The starting design is a 113-residue nanobody that sits against helices and adjoining loops of a bacterial ankyrin repeat domain-containing protein.

Target: MVNREWLDATAAGDTTRVRALLDAGTNIDALDKHGQTALMNAARRGDAELVRLLVDRGANLDHTAKYRLTALMLAVINDRADVVRILVAAGADREMKGSKGHFARTPLQYAEEHGRAHLADILRSGT

Starting binder: EVQLVESGGGVVQPGGSLRLSCVASRITLSDLWMAWYRQTPGNQRDWLATIFSEGGTRYADSVKGRFTVSRDNAKNTVYLQMNSLRPEDTALYYCRDVFGDYWGQGTLVTVSS

In silico complex, binder last:
Amino acid sequence: MVNREWLDATAAGDTTRVRALLDAGTNIDALDKHGQTALMNAARRGDAELVRLLVDRGANLDHTAKYRLTALMLAVINDRADVVRILVAAGADREMKGSKGHFARTPLQYAEEHGRAHLADILRSGT
Amino acid sequence: EVQLVESGGGVVQPGGSLRLSCVASRITLSDLWMAWYRQTPGNQRDWLATIFSEGGTRYADSVKGRFTVSRDNAKNTVYLQMNSLRPEDTALYYCRDVFGDYWGQGTLVTVSS
């Protein structure tokens, strides 16, 4: 669970170090203290380069944490269009709803309710 | 100009198998995300499978265990092996260069008794 080098490299978006750690056998889906994967944290902050690397290397796209939020939903909430495109093209679950309050929405519903037509277009087409 | 050309579609009985091919020209597929979709009349294209830069794959639940995507870099070709075909798999099948946003013309698969 706690791999400080992994947490540091993924937080920094250091794809060279991340590749090296994955090559050495680090668990790509290792959880931080909040129950979140590196993919979820990269998606939240819009780090599209790291997201592509993690998806390329087999990261679990549909892991959920607090409020049943996925990486895709975190990207939608934070208006990270490039990450939304990457995750949709990789086949992330577009129908999963968060569990509480205004997160009890699919990613599309959330995007529509917050006036993010550009994200809604991606989520509707699935392409 | 970049072209993707799907082939291998046809008519098969339920339970049968087909292998679709997607051959690329003017672009090298080896490091690209390549995906397969299918479309029935009046509907949007449905995502089926993606093969990633390093060879990992993901599948839609509706085809998982029956369809396999693969890539032959020497032939600049992506394949979709379709087993245990069902009438609901009848559709026009497309390959796509995901980030280049190039699509093939599609190849028709018909599964009927």

Numbering is sequential along each chain, not by an antibody scheme. All structures and binding outcomes here are computed predictions, not assay results.

The binder's CDR1 lays Trp33 across target Arg52, Val55, Asp56, Ile86 and Ala90. CDR2 gathers around target Asp56, CDR3 reaches target Arg52, Ile86, Ala89 and Thr127, and framework aromatics meet target Gly91 and Thr127. Substitutions are always in the binder, each made on the best design so far and judged against it.

## Design 1: Phe52Leu + Arg96Ser

Binder Phe52 in CDR2 rests on target Val55, Asp56 and Ala90; binder Arg96 in CDR3 lies against target Thr127 and hydrogen-bonds to its backbone. Predicted affinity after these substitutions is greatly reduced. No reliable pose emerges. Serine is probably too short to replace arginine, but either change could be responsible.

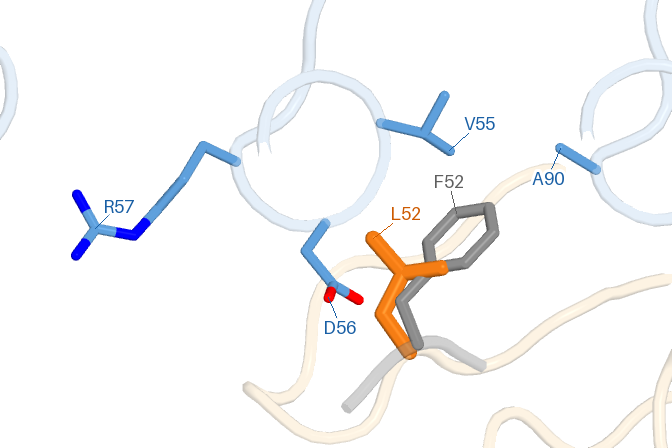
Phe52Leu on the earlier pose near target Val55, Asp56 and Ala90, with the old side chain gray, the new orange and target residues blue. The close-ups each come from a single predicted structure, whose polar contacts are dashed; the text goes by what most predictions agree on, which may be fewer bonds.

## Design 2: Glu54Thr + Phe99Val

Binder Glu54 in CDR2 forms a salt bridge with target Arg57, and binder Phe99 in CDR3 covers target Arg52 and Ile86. The computed binding verdict is worse. Thr54 touches target Asp56 and bonds to its backbone, while Val99 only grazes target Arg52. The lost charge pair and reduced coverage may both count.

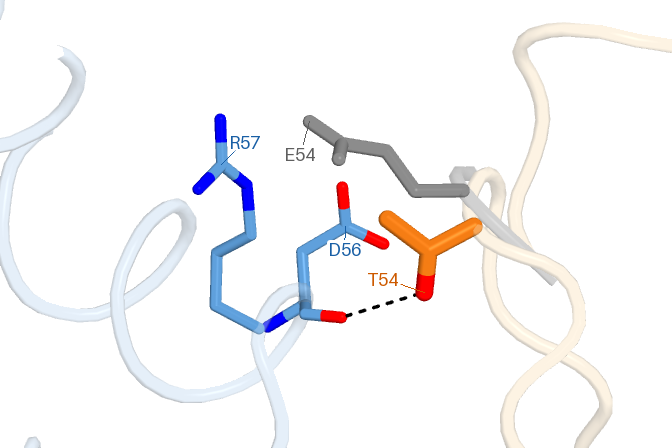
Glu54Thr beside target Asp56 and Arg57.

## Design 3: Arg58Leu + Phe99Trp

Binder Arg58 in CDR2 leans on target Leu61, and binder Phe99 on target Arg52 and Ile86. In this binder, the pair sharply reduces predicted binding. The complex cannot be placed with confidence, so crowding by the larger tryptophan is only a guess.

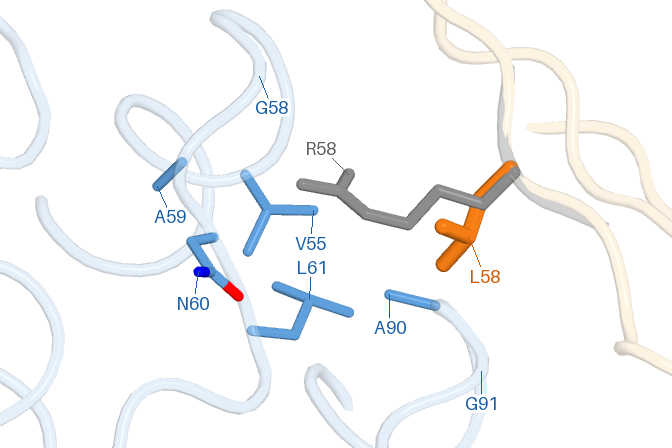
Arg58Leu on the earlier pose, near target Leu61.

## Design 4: Ser53Ile + Glu54Gly

Binder Ser53 in CDR2 hydrogen-bonds to target Asp56 through both side chain and backbone, and binder Glu54 pairs with target Arg57. Once these substitutions are introduced, the modelled interaction weakens. Ile53 keeps only the backbone bond, and Gly54 just brushes target Asp56. Binder Tyr37 gains a bond to the backbone of target Gly126, apparently too little to replace two polar side chains.

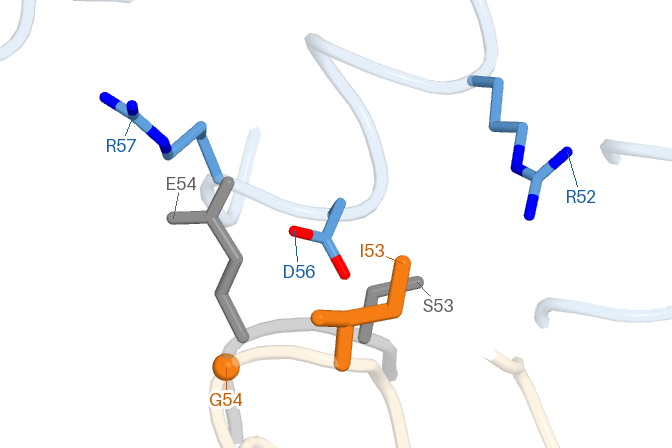
Ser53Ile + Glu54Gly near target Arg52, Asp56 and Arg57.

## Design 5: Leu32Gln + Phe99Asp

Binder Leu32 in CDR1 has no lasting target contact, while binder Phe99 lies on target Arg52 and Ile86. The calculations indicate that this pair favors complex formation, and it becomes the best design so far. Asp99 forms a salt bridge with target Arg52, and binder Glu54 now nestles against target Asp56. Gln32 also stays clear of the target, so the charge pair is the likelier cause, though it is not tested alone. Both substitutions carry forward.

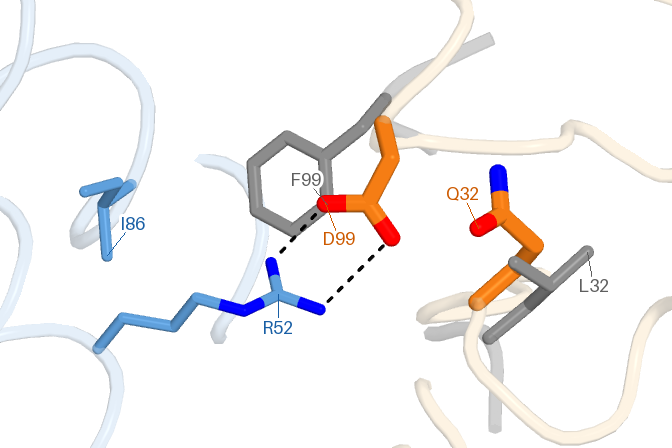
Leu32Gln + Phe99Asp, with target Arg52 and Ile86.

## Design 6: Arg96Leu + Asp99Trp

Binder Arg96 holds target Thr127, and binder Asp99 pairs with target Arg52. Predicted affinity after this exchange falls steeply. There is no dependable pose, plausibly because neither hydrophobic replacement can reproduce those polar links.

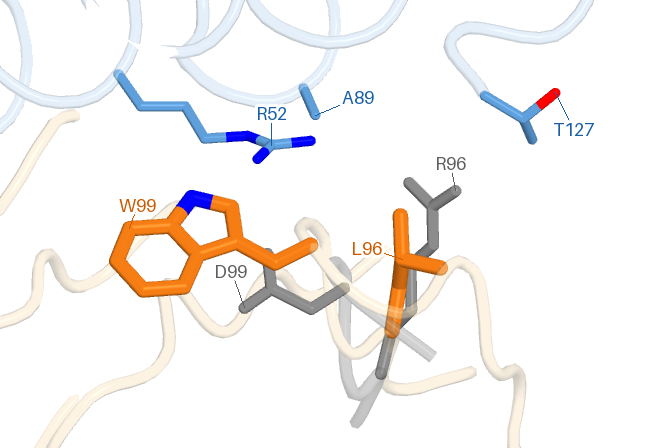
Arg96Leu + Asp99Trp, with target Arg52, Ala89 and Thr127.

## Design 7: Phe52Asn + Arg96Val

Binder Phe52 covers target Val55, Asp56 and Ala90, and binder Arg96 bonds to the backbone of target Thr127. The computed verdict on binding is much worse, with no settled pose. Valine's side chain cannot donate a hydrogen bond, but as in Design 1, the two positions cannot be separated.

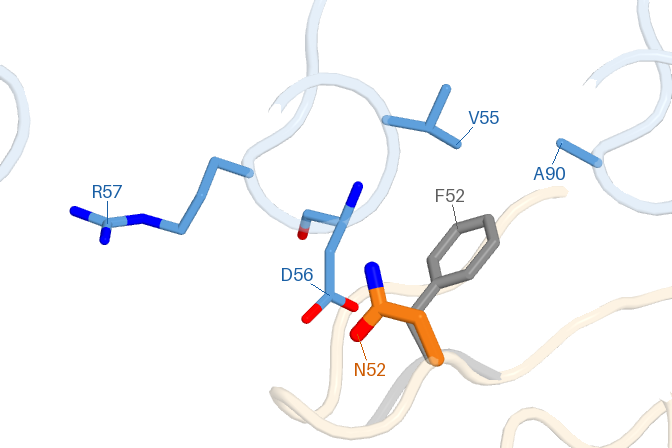
Phe52Asn on the earlier pose, near target Val55, Asp56 and Ala90.

## Design 8: Trp33Asn + Glu54Asn

Binder Trp33 spans target Arg52, Val55 and Ile86. Binder Glu54 by now bridges target Arg19 and Arg57, and its backbone bonds to target Asp56, although their negative charges sit close. In this binder, the two asparagines cut predicted binding drastically. No trustworthy pose remains, probably because a broad nonpolar surface and a charge vanish together.

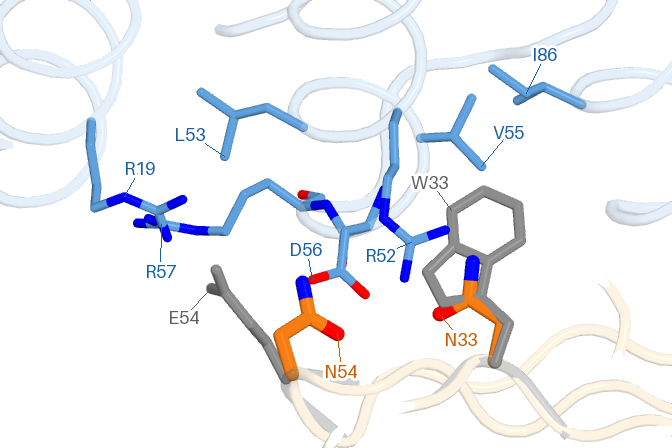
Trp33Asn + Glu54Asn on the earlier pose, near target Arg19, Val55, Arg57 and Ile86.

## Design 9: Ser53Val + Asp99Arg

Binder Ser53 bonds twice to target Asp56, and binder Asp99 pairs with target Arg52. With these substitutions in place, the modelled interaction weakens greatly. Val53 retains only the backbone bond, and Arg99 puts a positive charge beside target Arg52, likely turning attraction into repulsion. Binder Trp47, in the framework, also loses its contacts with target Ala89 and Ala90.

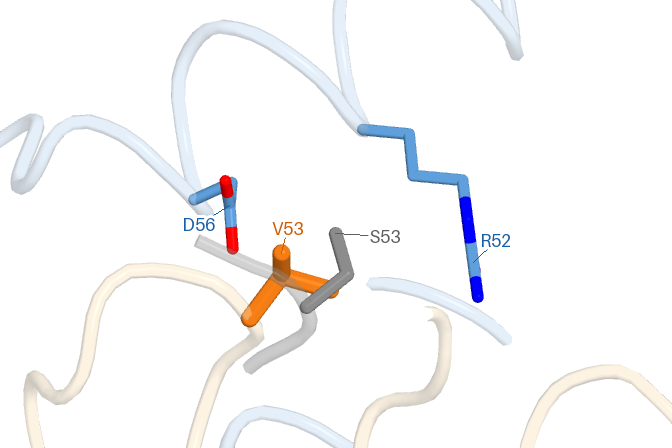
Ser53Val beside target Arg52 and Asp56.

## Design 10: Glu54Tyr + Arg96Lys

Binder Glu54 bridges target Arg19 and Arg57, and binder Arg96 holds target Thr127. The calculations indicate that this pair strongly disfavors complex formation. Tyr54 lies on target Asp56 and Gly58 without salt bridges, and Lys96 scarcely reaches target Thr127, suggesting that positive charge alone cannot stand in for arginine. Binder Tyr37 and Gln44 gain contacts near the target's C-terminus, while binder Trp47 leaves target Ala89 and Ala90.

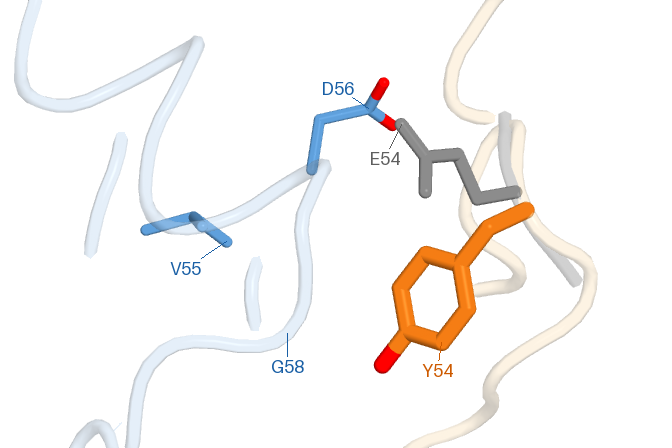
Glu54Tyr near target Val55, Asp56 and Gly58, with the old binder laid onto the new pose.

## Design 11: Val98Ile + Asp99Glu

Binder Val98 in CDR3 touches target Ala89, and binder Asp99 pairs with target Arg52. Predicted affinity after these conservative substitutions is greatly reduced. Both contacts survive, so they do not explain the drop. However, binder Trp47 loses target Ala89 and Ala90, and binder Arg96 loses its bond to target Thr127. The extra carbon on each side chain may nudge the binder out of position.

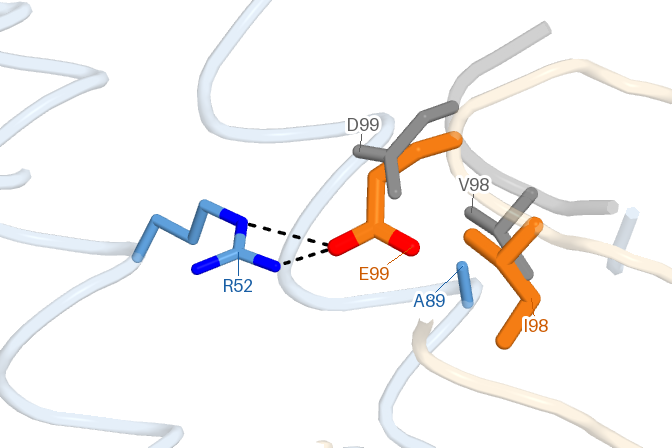
Val98Ile + Asp99Glu beside target Arg52 and Ala89.

## Design 12: Glu54Trp + Arg58His

Binder Glu54 bridges target Arg19 and Arg57. Binder Arg58 now bonds to the backbones of target Val55 and Ala59 and lies along target Gly58 and Leu61. The computed binding verdict is far worse, and the pose is uncertain. Tryptophan has no charge to offer the arginines, and histidine probably lacks the reach for both backbone bonds.

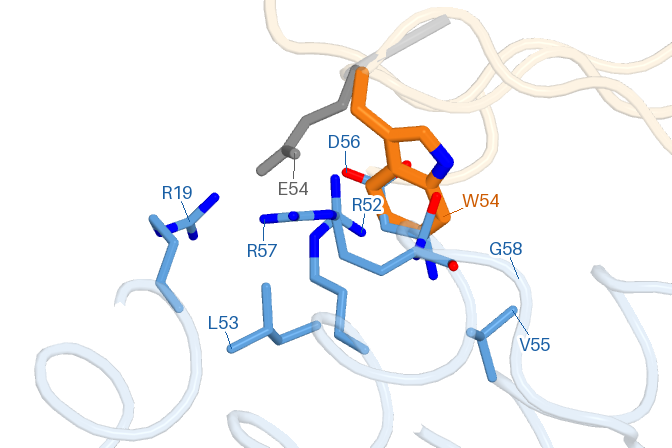
Glu54Trp on the earlier pose, near target Arg19, Asp56 and Arg57.

## Design 13: Phe52Met + Glu54Trp

Binder Phe52 rests on target Val55, Asp56 and Ala90, and binder Glu54 pairs with target Arg19 and Arg57. In this binder, the combination severely reduces predicted binding, leaving no credible pose. Glu54Trp is shared with Design 12, which makes it the stronger suspect and leaves methionine's effect unknown.

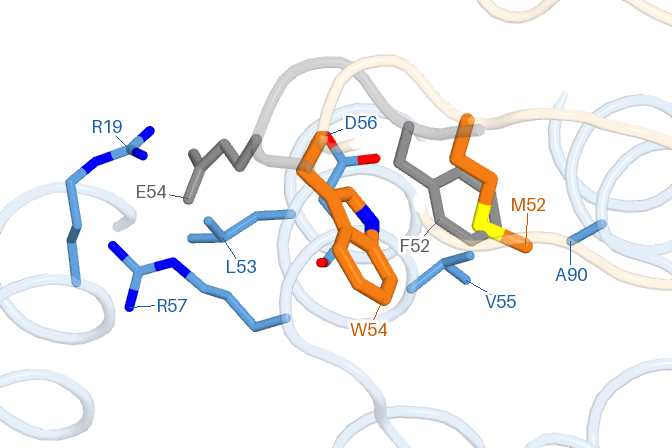
Phe52Met + Glu54Trp, with target Arg19, Val55, Asp56 and Arg57.

## Design 14: Trp33Tyr + Ser53Arg

Binder Trp33 covers target Arg52, Val55 and Ile86, and binder Ser53 bonds to target Asp56. Once this pair is introduced, the modelled interaction weakens sharply. No reliable placement is found. Tyrosine offers less surface than tryptophan, and arginine, though complementary to aspartate in charge, may be too long for serine's place.

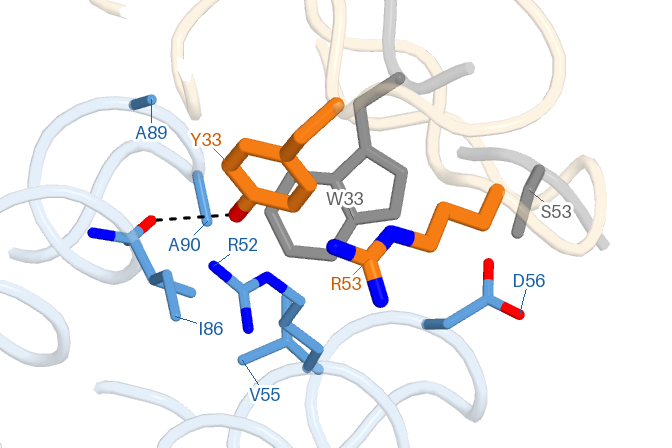
Trp33Tyr + Ser53Arg, with target Arg52, Val55, Asp56 and Ile86.

## Design 15: Thr50Tyr + Ser53Ile

Binder Thr50 in CDR2 hydrogen-bonds to the backbone of target Ala89, and binder Ser53 to target Asp56. The calculations indicate that these substitutions heavily disfavor complex formation, and the pose is unresolved. Ser53Ile still allows a pose in Design 4, hinting that the bulky tyrosine adds a problem of its own.

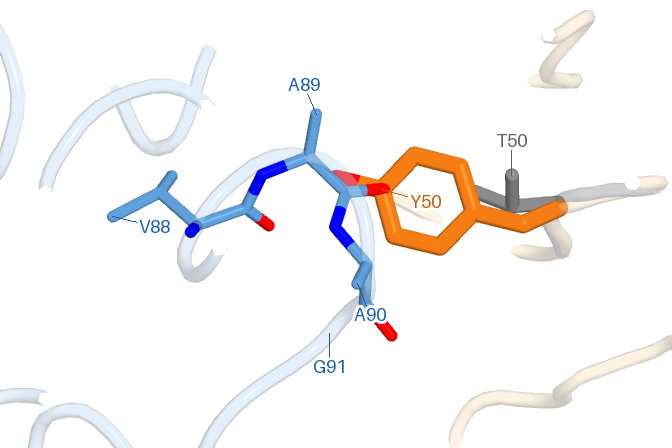
Thr50Tyr on the earlier pose, near target Ala89 and Ala90.

## Design 16: Thr50Ser + Asp99Ser

Binder Thr50 bonds to the backbone of target Ala89, and binder Asp99 pairs with target Arg52. Predicted affinity after these substitutions is reduced. Ser50 only skims target Ala89, Ser99 makes no persistent contact, and binder Trp33 shifts from target Arg52 and Val55 toward Ala89. The missing salt bridge probably contributes, although both serines leave less to touch the target.

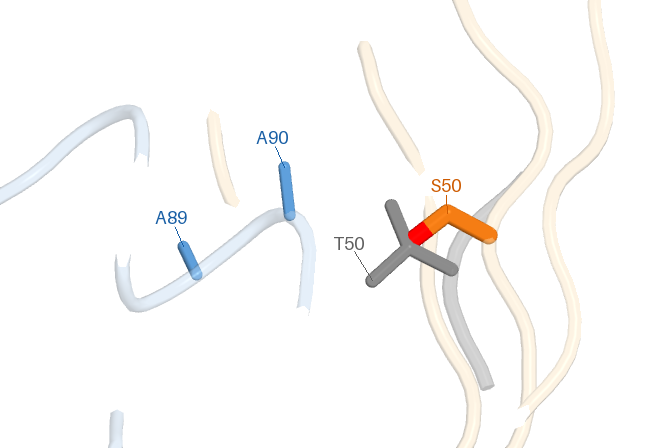
Thr50Ser beside target Ala89 and Ala90.

## Design 17: Ser53Asn + Arg58Ser

Binder Ser53 bonds to target Asp56, and binder Arg58 to the backbones of target Val55 and Ala59. The computed verdict on binding is much worse. Asn53 bonds to target Arg52 but keeps only its backbone bond to target Asp56, while Ser58 bonds to the backbone of target Ala90. Binder Trp47 again loses target Ala89 and Ala90, so the new bonds seem to come with a less favorable fit.

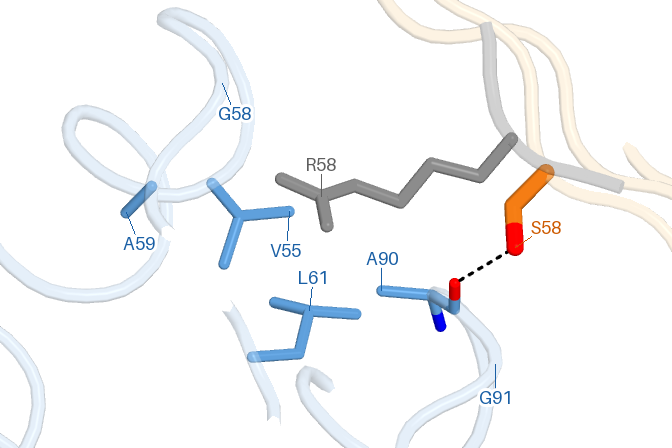
Arg58Ser near target Val55, Ala59, Leu61 and Ala90.

## Design 18: Trp33Asp + Ser53Tyr

Binder Trp33 lies across target Arg52, Val55 and Ile86, and binder Ser53 bonds twice to target Asp56. In this binder, the pair greatly reduces predicted binding. No convincing pose forms. Aspartate would face a largely nonpolar patch, and tyrosine may crowd target Asp56.

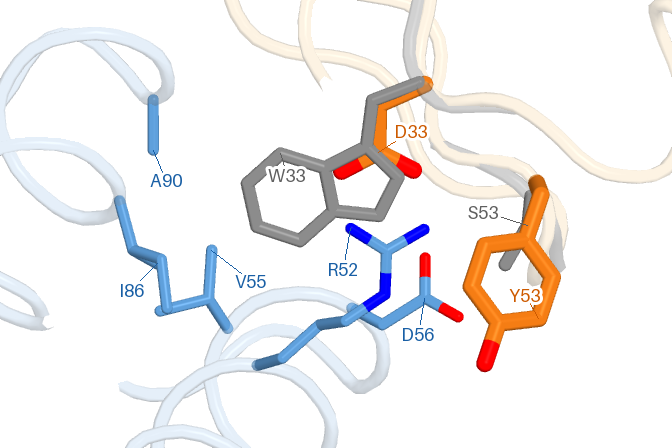
Trp33Asp + Ser53Tyr on the earlier pose, near target Val55, Asp56 and Ile86.

## Design 19: Thr50Val + Phe52Gly

Binder Thr50 bonds to the backbone of target Ala89, and binder Phe52 covers target Val55, Asp56 and Ala90. Once these substitutions are introduced, the modelled interaction strengthens, making this the best design so far. Val50 rests on target Ala90, while Gly52 hardly touches target Asp56. The backbones of binder Gly55 and Gly56 gain hydrogen bonds to that aspartate, binder Arg58 settles on target Val55, and binder Glu54 no longer holds its charge close to target Asp56. Removing the ring may let CDR2 wrap more closely, with valine supplying nonpolar contact, but neither substitution is tested alone.

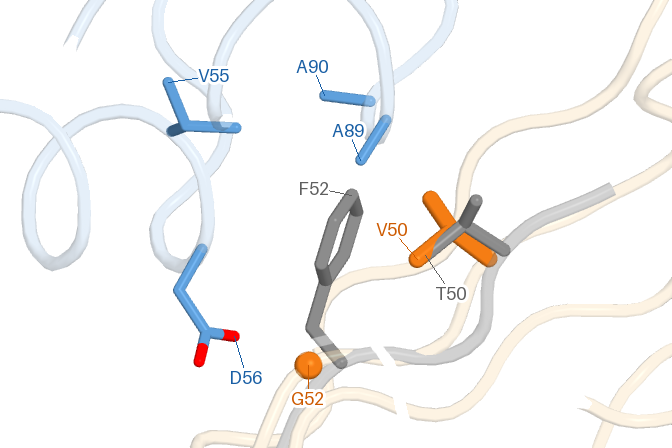
Thr50Val + Phe52Gly near target Val55, Asp56, Ala89 and Ala90.

## What the target wants

The best design overall is Design 19, carrying Leu32Gln + Thr50Val + Phe52Gly + Phe99Asp. It has a confidently modelled interface and is predicted to bind far better than the starting design.

Final binder: EVQLVESGGGVVQPGGSLRLSCVASRITLSDQWMAWYRQTPGNQRDWLAVIGSEGGTRYADSVKGRFTVSRDNAKNTVYLQMNSLRPEDTALYYCRDVDGDYWGQGTLVTVSS

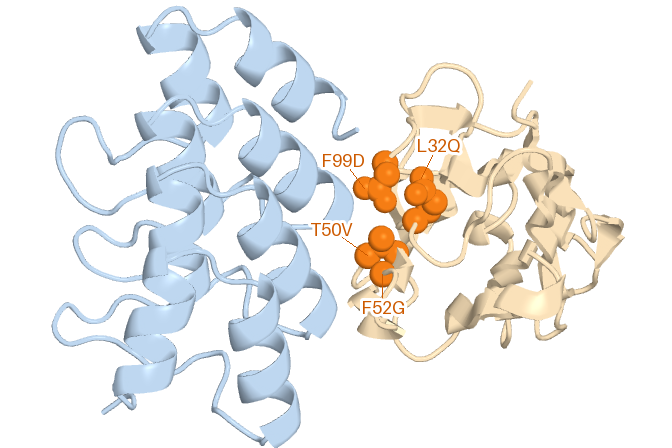
The final complex, with the target pale blue, the binder pale orange and side chains that differ from the start as orange spheres.

Because substitutions come in pairs, preferences at single positions are inferences. The predictions favor a broad aromatic, binder Trp33, over target Val55, Ile86 and Ala90. They favor small nonpolar side chains, binder Val50 and Val98, against target Ala90 and Ala89, with binder Trp47 alongside. Target Asp56 is best served by the hydroxyl of binder Ser53 and the surrounding CDR2 backbone, with glycine at binder position 52 when valine occupies 50.

The predictions also favor acids facing the target's arginines: binder Glu54 for target Arg19 and Arg57, and binder Asp99 for target Arg52. Long arginines suit binder position 58, reaching the backbone of target Val55 and Ala59, and position 96, lying against target Thr127. They disfavor shrinking binder Trp33, adding bulk at binder positions 50, 53 or 54, placing positive charge at 99, and lengthening 98 and 99 together.